Target, a DUF1579 domain-containing protein: MTYLTPQQARKEMFALVATTWAAKAGAIVSPIPEVRYQGVEEAKVPGADKFWMRAGTTTVTTRQSGHALPEGPDGSPVVFTNYGFITLQIFAPMKGKDVWAKGELLAELGQCMFMASETGGSVWFRNPRIREINNDGTWFRWNVIADYQFDQVKGS
Starting binder, a 63-residue minibinder: SSINWKKMYEILLKEYPDSDNPILKAILKFMKENKDKLGSIQFPEKLGDFIIKFSKEYYKKLQ

Predicted structure:
């Protein structure tokens, strides 16, 4: 069974990110930088002296790709393939020792998270890449971006 | 090859046996408590829900 709902796929991707970050980010920055997740309300922005990260997903396209047959007397479920991308926004403080280099290493860690072909479920990743972003006056920034896909059965 | 969460748990135990990181400790405890379910397709969703809640509460306390 390789079918997911969009909510299951997002949570699976966030579980991969959070687990890998918790295991490895502390070797770059201690204490481990905070991760915030799209759709979760946060009362305050982290302090300007903190490293942190925000994870989010964007659905780009959903395409009908087949039927999950055999069709029963209650009608045939339809398989859709969801395509999108996951973005990790890496924030590094603009003051402190080696903050740019540490931010770059955190971005590289983020990129490596998506070099496996799957999350251990049914989400596939391709083309993980890092984009340096102009700073906003508070933070040095990188976006780690990976394309994803997963199959969904509609009506389940 | 694909990552599965049972293999992930084994790797984390081997590579980070003495971590004092509260978030990683909580993740490993959750995986241990769900050891018989690490191969299920629902486990990553449950882990994601747990991590989001735990991380929010942990960082709220640090303020």
């Amino acid at each position: 069974m390789t079918y997911l709902t969009p909510q299951q796929a997002r949570k699976e991707m966030f579980a991969l990110v959070a687990t890998t970050w918790a295991a490895k980010a502390g070797a770059i920055v201690s204490p481990i930088p905070e991760v915030r997740y799209q759709g979760v309300e946060e009362a305050k922005v982290p302090g300007a002296d903190k490293f942190w990260m925000r994870a989010g997903t964007t659905t780009v396209t959903t395409r009908q790709s087949g039927h999950a047959l055999p069709e029963g007397p209650d009608g045939s479920p339809v398989v859709f393939t969801n395509y999108g991308f996951i973005t990790l926004q890496i924030f590094a403080p603009m003051k402190g020792k080696d903050v740019w280099a540490k931010g770059e290493l955190l971005a590289e860690l983020g990129q490596c998270m998506f070099m496996a072909s799957e999350t251990g479920g049914s989400v596939w990743f391709r083309n993980p890449r890092i984009r340096e972003i102009n700073n906003d006056g508070t933070w040095f920034r990188w976006n780690v971006i990976a394309d994803y896909q997963f199959d969904q059965v509609k009506g389940s | 090859s694909s990552i599965n969460w049972k293999k992930m748990y084994e790797i984390l135990l081997k590579e980070y046996p003495d971590s004092d990181n509260p978030i990683l400790k909580a993740i490993l405890k959750f995986m241990k408590e769900n050891k018989d379910k690490l191969g299920s397709i629902q486990f990553p969703e449950k882990l994601g829900d747990f991590i989001i809640k735990f991380s929010k509460e942990y960082y709220k306390k640090l303020q």

Where does the binder sit? Mostly along a helical stretch of the target from Q8 to K24, whose exposed face mixes small residues (A15, A18, A22, A23) with charged ones (K11, E12, K24). Loops around it add L4, P31 to E34 and E118 to V123, and strands add Y37 and F150. The binder has three helices, and the third supplies much of the starting interface.

How are the answers known? Structures and binding effects alike are computed; nothing here is measured in a laboratory. Each round tests its changes on the reference, the best design so far, which at first is the starting binder.

Which direction does the predicted affinity for the target move with L24I, I41L, P44A and I52V together? On the binder, L24 (second helix) rests against the target's A22 and A23, P44 (third helix) against E12, and I52 (third helix) against Y37 and V40. I41, in a loop, has no lasting contact.
Prediction: Downward, by a wide margin; the reference stays. The model no longer settles on a binding pose, so there are no new contacts to read. P44A and I52V both shrink side chains that touch the target, which may cost packing, but the four changes can't be separated.

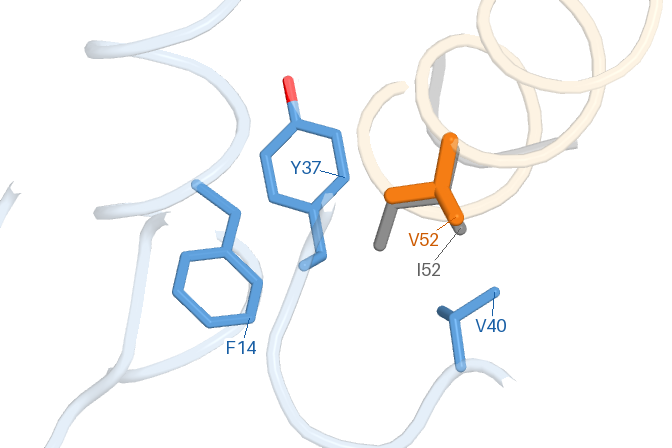
Close-up of I52V, with the old side chain gray, the new one orange and the target's F14, Y37 and V40 blue. Here and below, any dashes link polar atoms that lie close in one sampled model; only those that persist from model to model count as bonds in the text.

In which direction does G48K with D49N push predicted binding? Both positions are in the binder's third helix. G48 only grazes the target's K11 and A15, while D49 forms a salt bridge with K11.
Prediction: Strongly downward, and the reference is unchanged. Again the binder has no dependable placement. Charge offers a likely reason: one change brings a positive side chain near K11 and the other removes a negative one. Their shares are unknown.

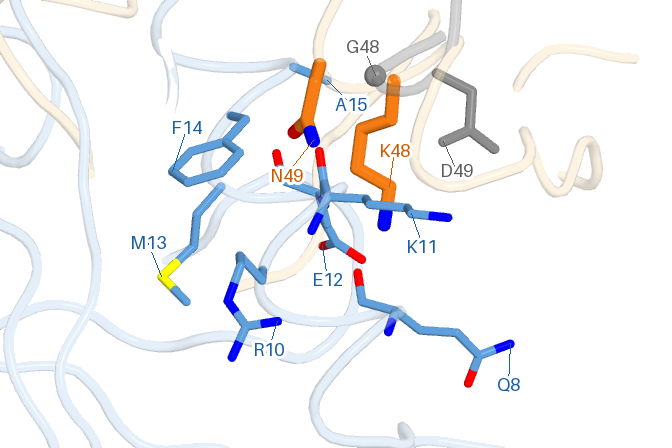
G48K and D49N laid onto the earlier design's pose, near the target's K11, E12 and A15.

Is the binder predicted to bind better or worse after I3T and N21Y? Both residues are in loops. I3 pairs backbone to backbone with the target's G120; the side chain of N21 hydrogen-bonds to the backbone of A22 and touches I32.
Prediction: Much worse, apparently, so the reference holds. The predicted complex loses its definition. Tyrosine is far bulkier than asparagine and may not fit where N21 sits, though I3T could be equally responsible.

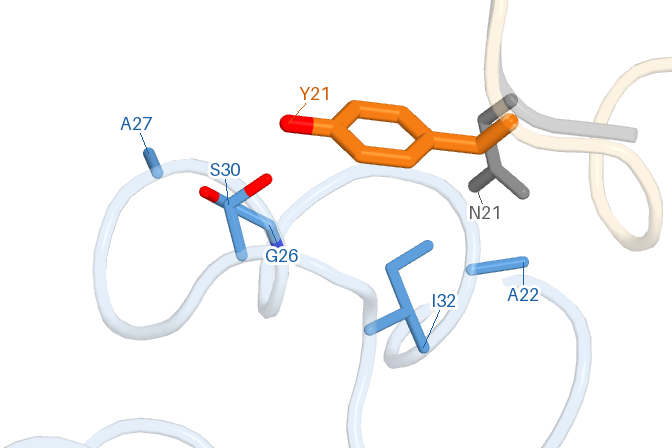
Close-up of N21Y beside the target's A22, S30 and I32.

I'm deciding whether to order the Y16F, L24G, E45F, G48L variant of this binder. Is it predicted to bind the target better or worse than the reference? Y16 (loop) hydrogen-bonds through its side chain to the backbone of the target's A23, L24 covers A22 and A23, E45 (third helix) bonds to Q8 and forms a salt bridge with K11, and G48 hardly meets K11 and A15.
Prediction: Worse; binding drops a long way, and the reference stays. No reliable pose emerges. L24G leaves no side chain to cover the two alanines, which probably hurts, but the blame is shared among four changes.

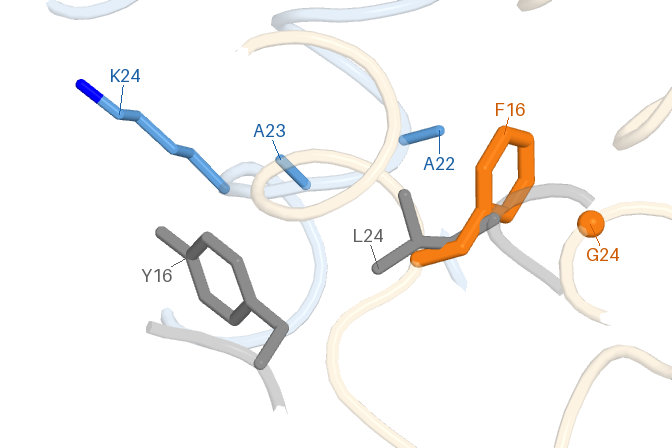
Y16F and L24G laid onto the earlier design's pose, near the target's A22, A23 and K24.

Which direction does the predicted affinity move with S2D, E45R, L47H and I51R? S2 (loop) just brushes the target's E118. In the third helix, E45 bonds to Q8 and K11, L47 packs against A15, and I51 against A18.
Prediction: Downward, and far; the reference is kept. The model can't place this variant with confidence. E45R probably turns an attraction to K11 into a repulsion, yet nothing here isolates it from the other three.

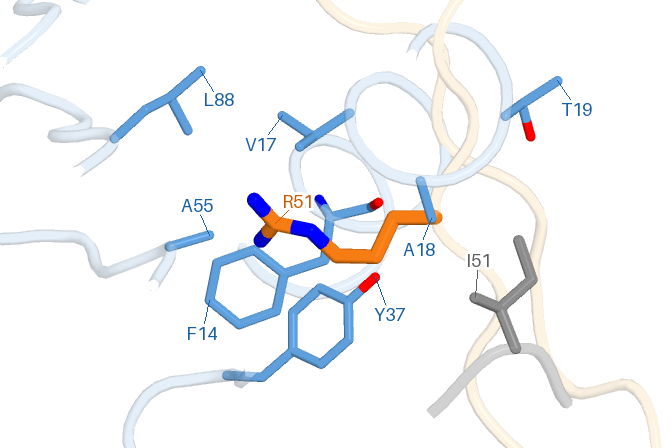
I51R laid onto the earlier design's pose, near the target's F14, A18 and Y37.

In which direction does L47N alone push predicted binding? L47 is the third-helix leucine that packs against the target's A15.
Prediction: Downward, by a large step, with the reference unchanged. The binding pose dissolves after this single change. A polar amide is likely a poor replacement for an oily side chain facing an alanine.

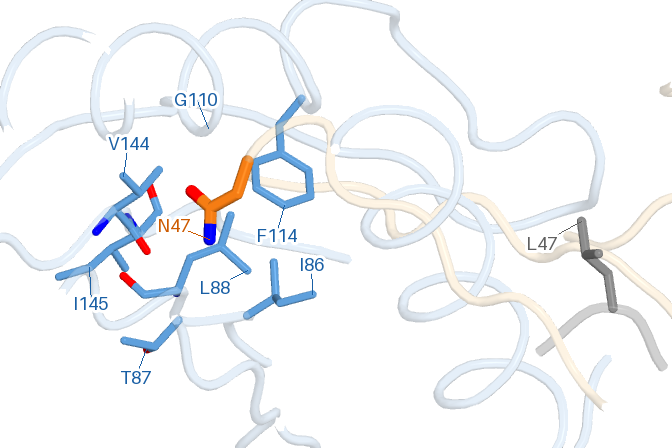
L47N laid onto the earlier design's pose, near the target's L88, F114 and I145.

Is the binder predicted to bind better or worse after S2L, M8Y, L24M and I41P? S2 brushes the target's E118, M8 (first helix) grazes T19, L24 covers A22 and A23, and I41 has no lasting contact.
Prediction: Better, by a wide margin; all four changes enter the new reference. L2 now packs on L4, E12, M13 and W124, and its backbone hydrogen-bonds to E12. Y8 packs on T19 and T119 and bonds to T20. M24 keeps both alanines, and P41 still touches nothing steadily. S1 and the backbone of I3 also bond to E12, while Y16 loses its bond to A23. L2's larger oily side chain plausibly helps, but the credit is joint.

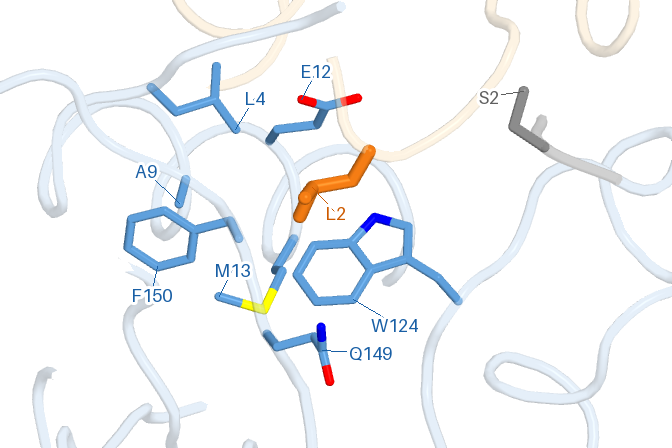
S2L, with the old binder laid onto the new pose, beside the target's L4, E12, M13 and W124.

I'm deciding whether to order the N4D, I52Q variant of this binder. Is it predicted to bind better or worse than the reference? N4 (loop) barely meets the target's T119, and I52 lies against Y37 and V40.
Prediction: Better; binding improves, and both changes are carried forward. D4 lightly touches G120 and G121. Q52 keeps Y37 but gives up V40. Elsewhere, L2 gains A9 and loses W124, L62 reaches P31, I3 leaves T119 and Y16 leaves K24. These mixed contacts don't clearly explain the gain.

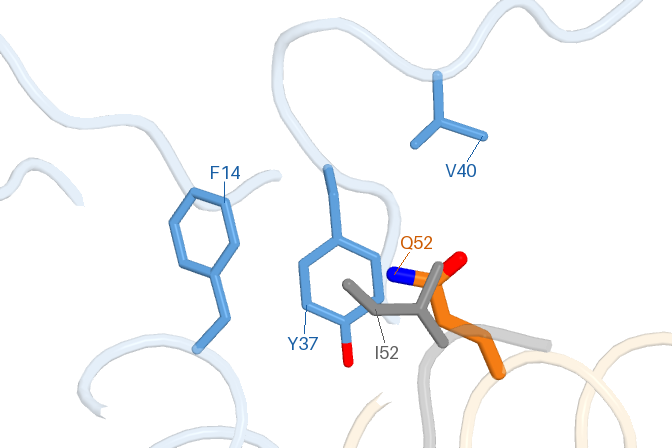
Close-up of I52Q beside the target's F14, Y37 and V40.

Which direction does the predicted affinity move with S1D, Y8Q, P44R and Y59N? S1 bonds to the target's E12, Y8 packs on T19 and bonds to T20, and P44 rests on E12. Y59, in the third helix, hydrogen-bonds through its side chain to the backbone of I32 and P33 and packs on E34.
Prediction: Downward, by a wide margin; the reference stays. No trustworthy pose survives. S1D may set one negative charge against another at E12, though any of the four could matter.

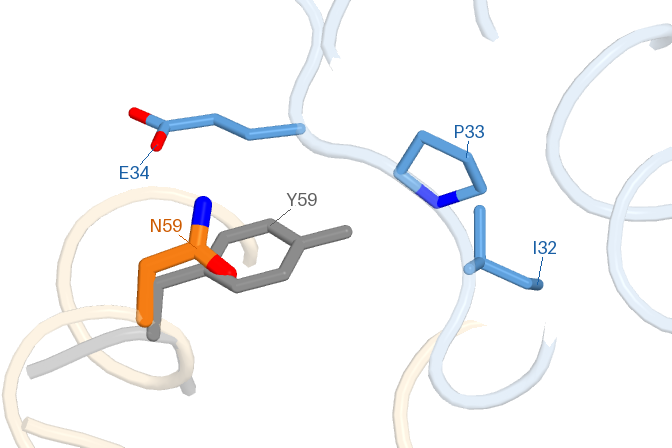
Y59N laid onto the earlier design's pose, near the target's I32, P33 and E34.

In which direction does I3H with Y8W push predicted binding? I3 bonds to the target's E12 through its backbone and packs on E12 and L16; Y8 packs on T19 and bonds to T20.
Prediction: Far downward, and the reference is unchanged. The binder shifts. H3 packs on L16 and T119 and its backbone bonds to T119, while W8 packs on and bonds to T19. D49 gains K11, but S1 loses its bond to E12 and L2 leaves L4 and A9. Those losses may outweigh the gains; which change causes them is open.

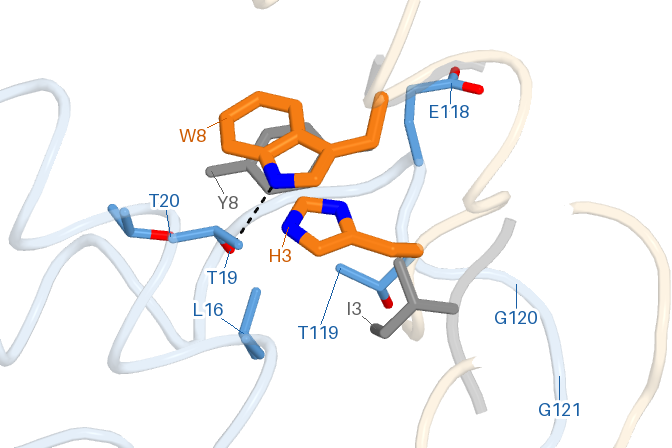
Close-up of I3H and Y8W near the target's T19, T20, T119 and G120.

Is the binder predicted to bind better or worse after I3H alone, with Y8 kept? The starting contacts are the same: I3's backbone bonds to the target's E12, and the residue packs on E12 and L16.
Prediction: Much worse, apparently; the reference remains. H3's side chain bonds to the backbone of E118 and T119 and packs on both and G120. D49 again gains K11, and the same S1 and L2 contacts vanish. I3H is therefore enough for a large predicted loss, and Y8W's own effect stays unknown. Histidine is more polar than isoleucine, which may suit this spot poorly.

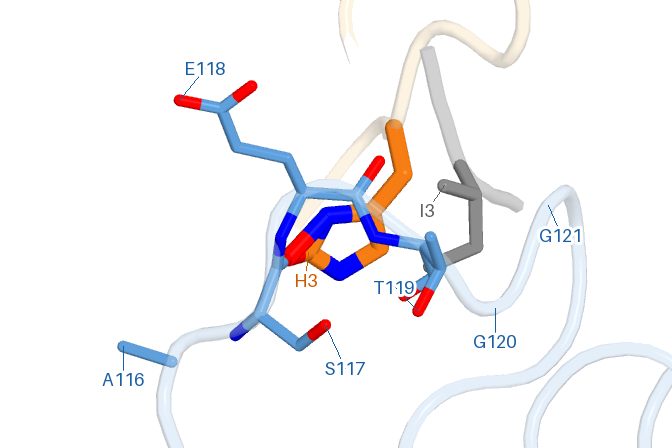
I3H, with the old binder laid onto the new pose, beside the target's E118, T119 and G120.

I'm deciding whether to order the Y59I variant of this binder. Is it predicted to bind better or worse than the reference? Y59 bonds to the backbone of the target's I32 and P33 and packs on E34.
Prediction: Worse; binding drops sharply, and Y59 stays in the reference. I59 still packs on E34, but both hydrogen bonds are gone. Isoleucine's side chain can't form them, a likely reason for the loss.

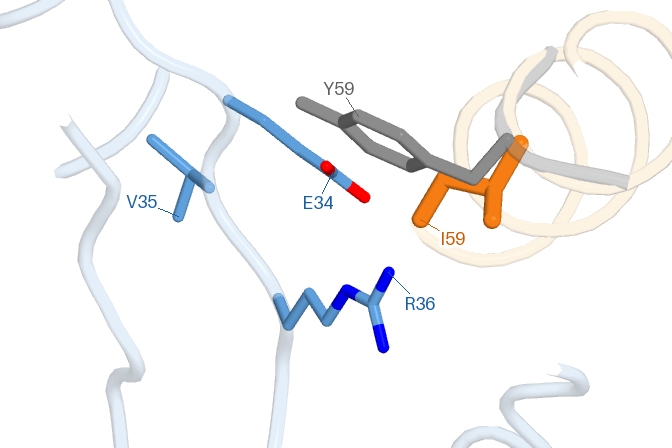
Y59I, with the old binder laid onto the new pose, beside the target's E34, V35 and R36.

Which direction does the predicted affinity move with G48Q alone? G48 hardly touches the target's A15.
Prediction: Upward, a plain gain, and Q48 joins the reference. It packs on K11, F14, A15 and Y37, and its side chain bonds to the backbone of A15. Y16 also regains K24. Glycine has no side chain to offer, so the added contact surface probably helps.

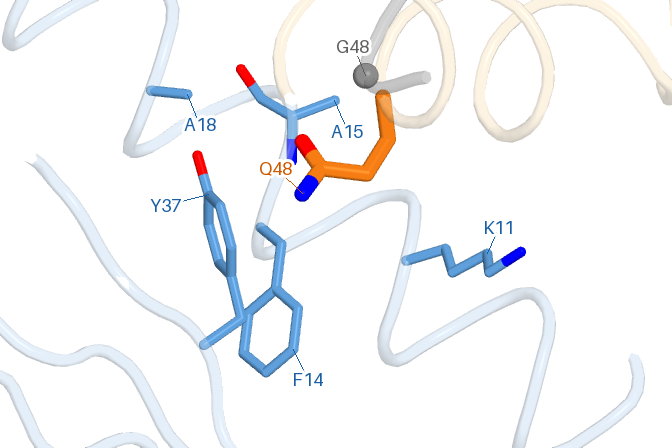
Close-up of G48Q beside the target's K11, F14, A15 and Y37.

In which direction does Q48L push predicted binding? Q48 packs on the target's K11, F14, A15 and Y37 and bonds to the backbone of A15.
Prediction: Nowhere; it stays put, and the reference keeps Q48. L48 holds the same four packing contacts without the hydrogen bond. L47 loses A15 and D49 loses its salt bridge with K11. Packing by a sizeable side chain may matter more here than that one bond.

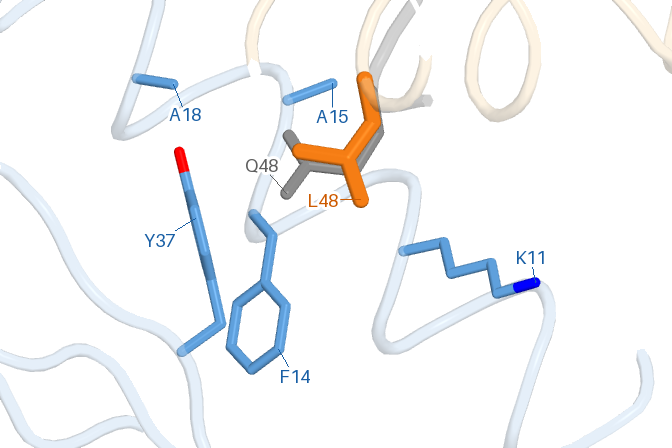
Close-up of Q48L beside the target's K11, F14, A15 and Y37.

Is the binder predicted to bind better or worse after I27A, E45A, Q48M and L62K? I27 (second helix) packs on the target's T19, E45 packs on K11 and forms a salt bridge with it, Q48 has the contacts just described, and L62 (third helix) packs on P31.
Prediction: Much worse, apparently; the reference stays. A27 and K62 have no steady contact, A45 touches K11 without the salt bridge, and M48 keeps F14, A15 and Y37 but not K11. L47 loses A15, and Q52 loses Y37. Less charge pairing and less packing may both contribute, with no single change to blame.

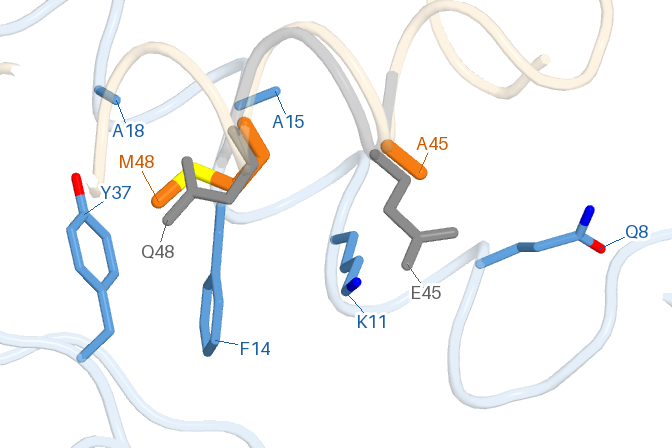
Close-up of Q48M and E45A near the target's K11, F14, A15 and Y37.

I'm deciding whether to order the L2S variant of this binder. Is it predicted to bind better or worse than the reference? L2 packs on the target's L4, A9, E12, V123 and F150, and its backbone bonds to E12, S122 and V123.
Prediction: Worse; binding drops plainly, though not drastically, and L2 stays. S2 only skims E12 and T119 to S122. W5 gains T19 but loses E12, and Y8 leaves L16. Serine is probably too small and polar to replace leucine's oily packing.

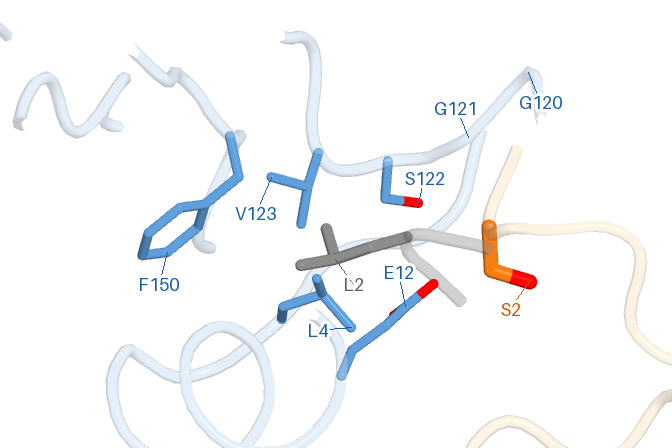
Close-up of L2S beside the target's L4, E12, V123 and F150.

Which design is best overall? The reference that came out of the G48Q round, which is predicted to bind far better than the start. It carries S2L, N4D, M8Y, L24M, I41P, G48Q and I52Q.
Final binder: SLIDWKKYYEILLKEYPDSDNPIMKAILKFMKENKDKLGSPQFPEKLQDFIQKFSKEYYKKLQ

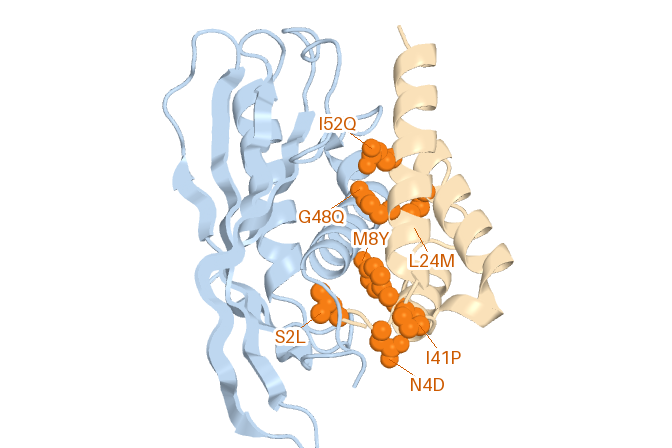
The whole final complex, with the target pale blue, the binder pale orange and the side chains that differ from the start as orange spheres.

So what does this target want from a binder? The predictions favor an oily side chain at position 2, reaching L4, A9, V123 and F150, and isoleucine rather than histidine at 3. They favor leucine at 47 against A15, and tyrosine at 59 for the backbone of I32 and P33; single changes at all four support this. At 48 they favor a side chain with some length, and glutamine and leucine look equivalent.

Other lessons are softer, because the changes came in groups. Negative residues at 45 and 49 suit K11, and every group that removes one is predicted to fare far worse. Methionine at 24 and tyrosine at 8 belong to a group that gains, as does glutamine at 52, but none is proven alone.

What is best avoided? On these predictions, polar replacements at 2, 3 or 47, and loss of the tyrosine at 59. Adding positive charge near K11 also looks risky, though it was only tried alongside other changes.